The target was the DUF4325 domain-containing protein from Caulobacteraceae.

Target sequence: MLEISVARDFSRFPFGRYPDHGPYSGQRFRDEFMVPRLKEGSLTVDLDGARGLAPSFLEEAFGGLVRLGFDLATLRARLTIVCEADPSRVDEAWAYIVSADGRVAS

Starting minibinder sequence: RRAQTVVDFAKEALVVIQEPLDEVEDPEARRLLKKLRRIAKRIQRLGEQDDPALNGEISGALREFLRVLDELDDADPEVGEQFVQVAEMARYLI

All structures were modelled, and the effects on binding were predicted from those models rather than measured.

## Variant 1: position 88

The first mutation was E to Y at position 88, in binder helix 4, where the glutamate had only grazed target G22 and P23. With this change, the binder was predicted to hold the target more tightly, and it became the working design.

Y88 lay against target H21, G22 and P23. Elsewhere, binder Y92 gained contact with target D20, while binder V15 lost target A54. The ring may have covered this patch better, or removing a negative charge near target D20 may have helped.

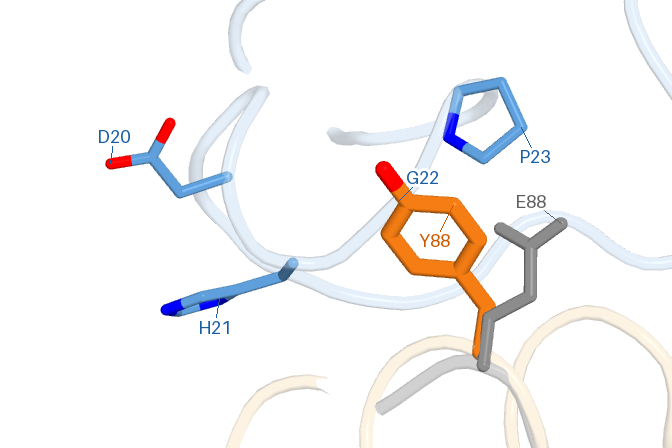
E to Y at position 88, with the old side chain gray, the new one orange, and target D20, H21, G22 and P23 blue. In every panel, a dashed line is a polar contact in that particular model; only those that persist from model to model count as bonds in the text.

## Variant 2: positions 13 and 20

Binder helix 1 received A to L at position 13 and P to Y at position 20. The alanine had brushed target F15, and the proline target R51. Set against the working design, the predicted affinity came out far behind, and both mutations were dropped.

No reliable binding pose emerged, so no contacts explained the loss. Either larger side chain could have crowded the interface or disturbed the binder's fold.

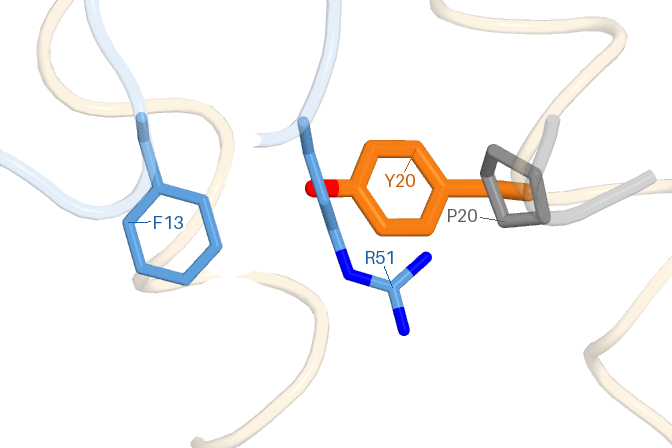
P to Y at position 20, with target F13 and R51.

## Variant 3: positions 9 and 12

This variant combined F to Y at position 9 with E to F at position 12, both in helix 1. F9 had rested on target F15. E12 had contacted target F15, A54, P55 and S56, hydrogen bonding to both the backbone and side chain of S56. The variant was expected to bind far less strongly and was set aside.

It could not be placed confidently on the target. Phenylalanine cannot make the glutamate's hydrogen bonds, a plausible cause, although this pair did not separate the mutations.

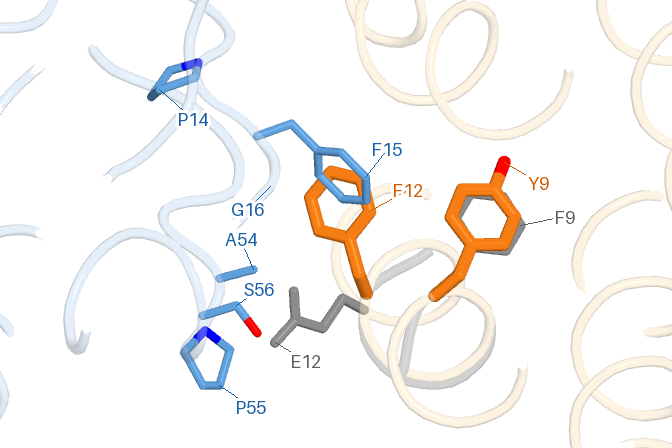
F to Y at position 9 and E to F at position 12, overlaid on the earlier pose beside target F15, A54, P55 and S56.

## Variant 4: positions 9 and 92

Here F to Y at position 9 came with Y to Q at position 92, in helix 4. The old rings had touched target F15 and D20, respectively. In the prediction, this binder held the target much like the working design, which was retained.

Y9 still met F15, Q92 scarcely reached D20, and binder V15 regained target A54. The apparent tolerance for tyrosine at position 9 pointed to position 12 as the problem in variant 3.

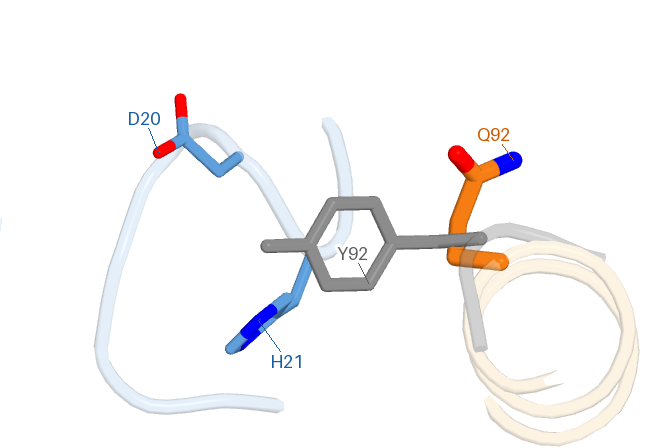
Y to Q at position 92, with target D20 and H21.

## Variant 5: positions 1 and 82

The mutations were R to S at position 1, a loop residue with no lasting target contact, and Q to E at position 82, in helix 4. Q82 had leaned on target F13 and hydrogen bonded to target R51. The computed affinity came out ahead of the working design's, and both mutations were carried forward.

E82 kept the F13 contact and formed a salt bridge with R51, while S1 stayed off the interface. Binder E19 also settled against R51 but lost its salt bridge to target R89. The new charge pair was the likelier source of the gain, though neither mutation was tried alone.

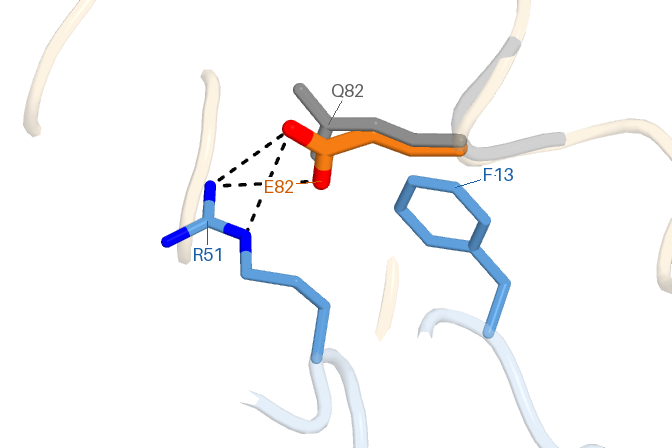
Q to E at position 82, with target F13 and R51.

## Variant 6: position 12

E to F at position 12 was tried by itself, replacing the glutamate that touched target F15, A54 and P55 and hydrogen bonded to S56. The variant was predicted to bind far less strongly and was not kept.

Modelling gave no dependable pose, so this mutation alone was enough for a large loss. The ring probably fitted poorly at a site near the start of a target helix, where an exposed backbone amide favors a hydrogen bond acceptor.

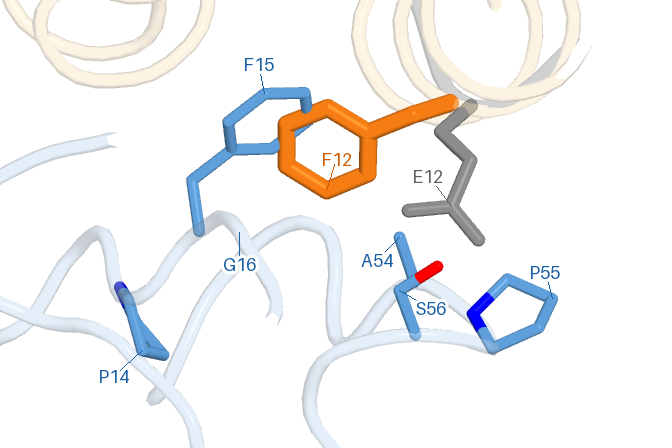
E to F at position 12, overlaid on the earlier pose beside target F15, A54, P55 and S56.

## Variant 7: positions 19 and 85

Two side chains were shortened: E to D at position 19, in helix 1, and Q to N at position 85, in helix 4. E19 had formed a salt bridge with target R51 and a hydrogen bond to the G52 backbone. Q85 had lain against target F13, F15 and Y24. The resulting binder was modelled as binding more tightly and became the working design.

D19 kept only a glancing contact with R51, and N85 traded its packing for a hydrogen bond to the F13 backbone. A well-placed bond from the shorter amide may have outweighed the lost contacts, but the credit could not be assigned to either mutation.

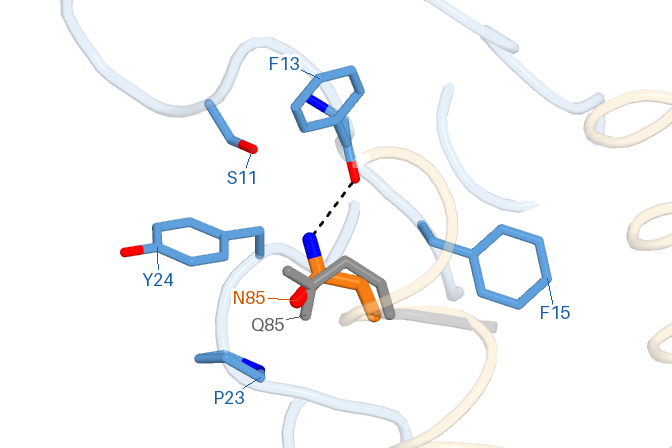
Q to N at position 85, with target F13, F15 and Y24.

## Variant 8: positions 85 and 88

N to D at position 85 was paired with Y to L at position 88. N85 had bonded to the backbone of target F13, and Y88 had covered target H21, G22 and P23. The predicted affinity fell far behind that of the working design, which stayed unchanged.

There was no trustworthy pose to inspect. Unlike asparagine, a charged aspartate cannot donate a hydrogen bond to a backbone carbonyl, which may explain the loss, although the leucine could have contributed.

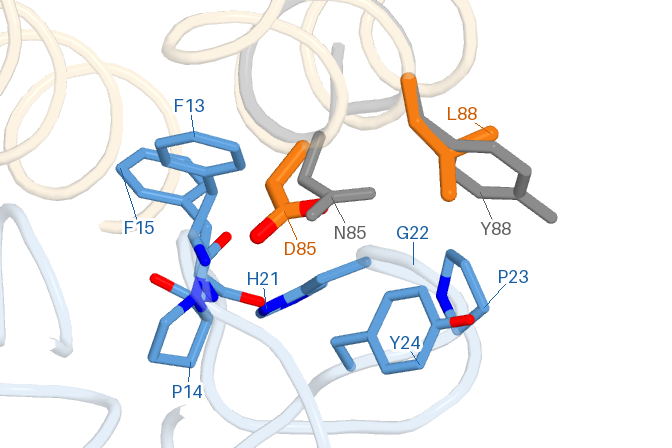
N to D at position 85 and Y to L at position 88, overlaid on the earlier pose beside target F13, H21, G22 and P23.

## Variant 9: position 12

E to D at position 12 shortened the side chain that had contacted target F15, A54 and P55 and hydrogen bonded to S56. This variant was expected to bind more strongly, and it took over as the working design.

D12 no longer packed against P55 but kept the other contacts, including the bonds to the S56 backbone and side chain. Binder V15 now met target P55, and binder E82 added packing against target R51. The shorter acid probably made the same bonds with less flexibility to lose, and may have let the binder sit closer.

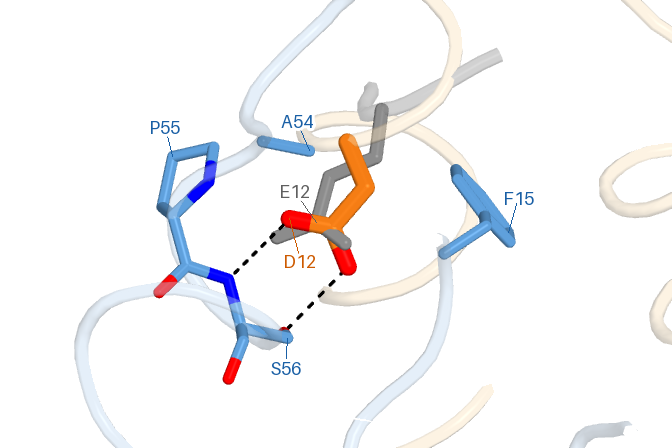
E to D at position 12, with target F15, A54, P55 and S56.

## Variant 10: position 92

Y to N at position 92 removed a ring that had rested on target D20 and H21. The binder was predicted to hold the target about as tightly as before, and the tyrosine stayed.

N92 hydrogen bonded to the D20 backbone. That bond may have offset the lost packing, or this position may simply have contributed little.

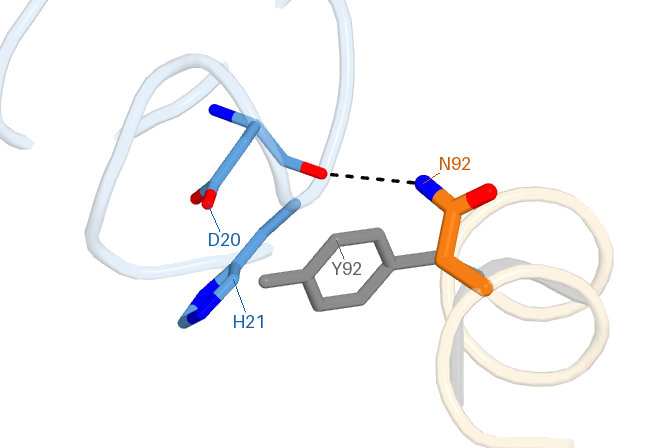
Y to N at position 92, with target D20 and H21.

## Variant 11: position 89

M to V at position 89 changed a helix 4 residue that had packed against target F15 and H21. Compared with the working design, the computed affinity came out behind, so methionine was retained.

V89 touched the same residues, so the contacts alone did not explain the drop. A short, branched valine probably filled the space less well than the flexible methionine, and it is also less favorable in a helix.

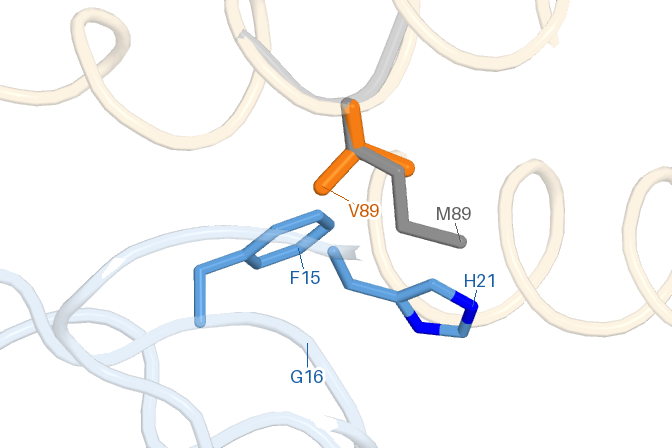
M to V at position 89, with target F15, G16 and H21.

## Variant 12: positions 81 and 89

Helix 4 received E to M at position 81 and M to R at position 89. E81 had made a salt bridge with target R12 and touched F13, while M89 had sat against target F15 and H21. The variant was predicted to bind less strongly, and neither mutation was kept.

M81 retained F13 but lost the salt bridge. R89 kept both neighbors and added a hydrogen bond to H21, while binder Y92 lost target D20 and H21. A charge beside the F15 ring may have been costly, though the two mutations' effects were not separated.

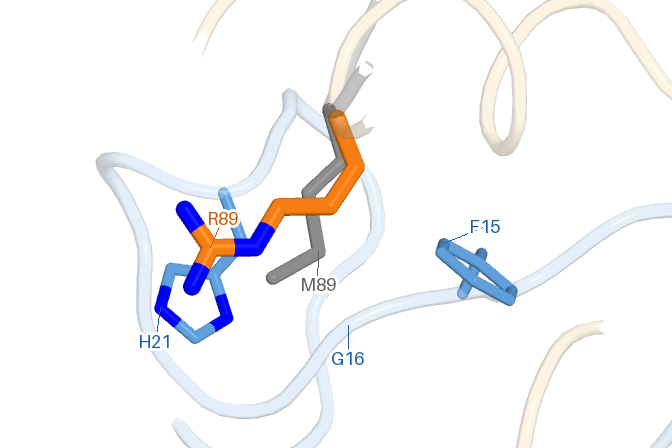
M to R at position 89, with target F15, G16 and H21.

## Variant 13: position 16

V to T at position 16 put a hydroxyl on a helix 1 side chain that had packed against target F15. Modelled binding was about the same as for the working design, which kept its valine.

T16 only skimmed target F15, G52 and A54. The looser contact had no evident cost, suggesting that this position played a supporting role.

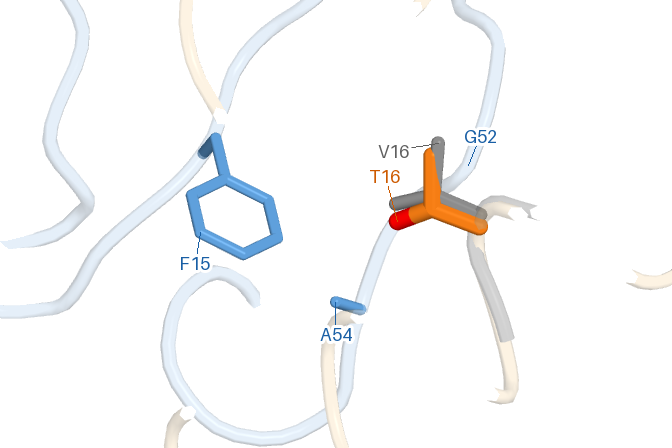
V to T at position 16, with target F15, G52 and A54.

## Variant 14: position 92

Y to H at position 92 placed a smaller ring where tyrosine had met target D20 and H21. The predicted affinity came out about even with the working design's, and the mutation was not adopted.

H92 rested on D20 and hydrogen bonded to its backbone. Together with the glutamine and asparagine variants, this suggested a permissive position at the edge of the interface.

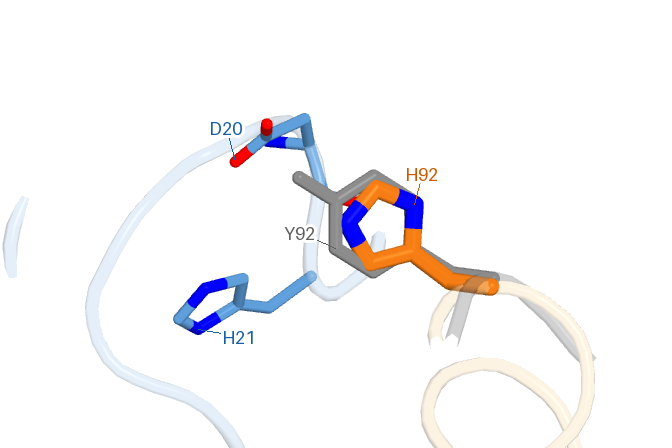
Y to H at position 92, with target D20 and H21.

## Variant 15: positions 81 and 88

This variant joined E to L at position 81 with Y to T at position 88. E81 had paired with target R12 and touched F13, and Y88 had lain across target H21, G22 and P23. The variant was expected to bind about as strongly, and the working design stood.

L81 kept F13 without the salt bridge, and T88 hardly reached the tyrosine's partners. Unless the mutations offset each other, neither the bridge nor the ring was essential. The gain in variant 1 may therefore have come partly from removing glutamate, and the loss in variant 12 mainly from the arginine.

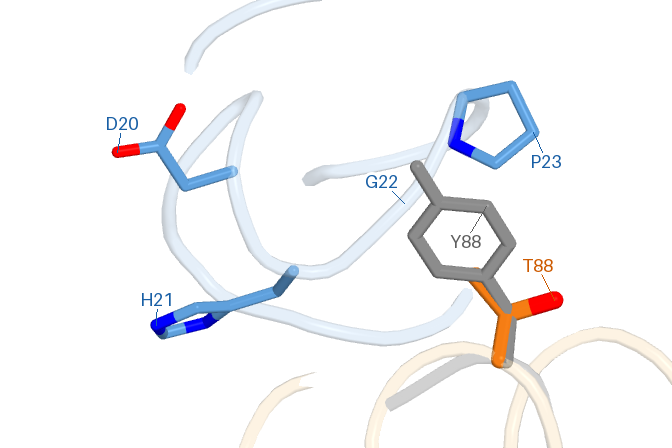
Y to T at position 88, with target H21, G22 and P23.

## Variant 16: position 15

V to E at position 15 replaced a helix 1 residue that had touched target P55. This binder was predicted to hold the target much as the working design did, and valine remained.

E15 lay against target A54 and P55 and formed a salt bridge with target R89. The cost of drawing both charges away from water may have cancelled the benefit of pairing them.

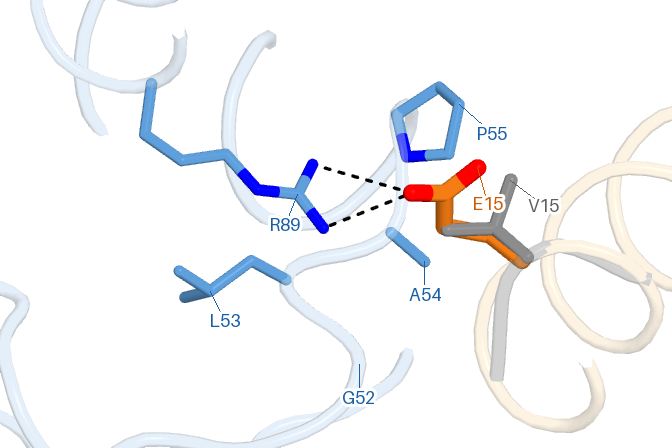
V to E at position 15, with target A54, P55 and R89.

## The final design and the target's preferences

The best design overall was variant 9: SRAQTVVDFAKDALVVIQDPLDEVEDPEARRLLKKLRRIAKRIQRLGEQDDPALNGEISGALREFLRVLDELDDADPEVGEEFVNVAYMARYLI

It carried R to S at position 1, E to D at positions 12 and 19, Q to E at position 82, Q to N at position 85, and E to Y at position 88. Its interface was modelled with confidence, and it was predicted to bind far more strongly than the starting design.

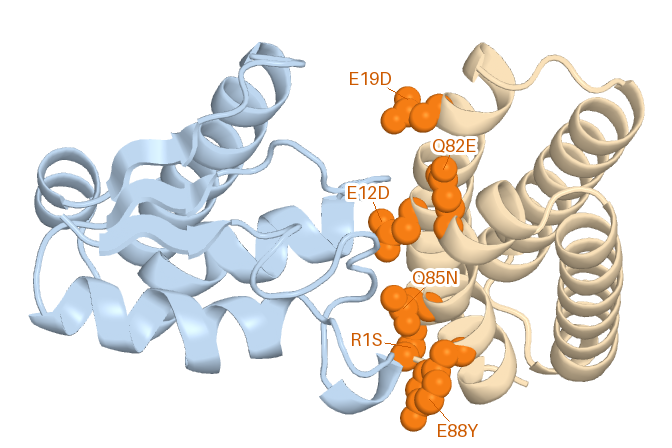
The whole final complex, with the target pale blue, the binder pale orange, and side chains that differ from the start as orange spheres.

The predictions favored a binder that surrounded target F15 with nonpolar side chains and placed short polar ones against nearby backbone. Binder F9, V16, V86 and M89 supplied the packing. Tyrosine at position 9 and threonine at 16 appeared tolerated, while position 89 did best with the long, uncharged methionine. The clearest preference was for an acid at position 12 bonding to target S56, with aspartate ahead of glutamate. Binder N85 against the target F13 backbone and binder E82 against target R51 were also favored, though each arrived with a second mutation. Binder E23 paired with R51 as well but was never varied.

Position 88 did well with tyrosine, and positions 15, 81 and 92 accepted substitutions with little predicted change, even when a salt bridge or hydrogen bond came or went. The predictions argued against phenylalanine at position 12 and valine at 89. On the weaker evidence of paired mutations, they also disfavored arginine at 89, aspartate at 85 together with leucine at 88, and bulkier residues at 13 and 20 together.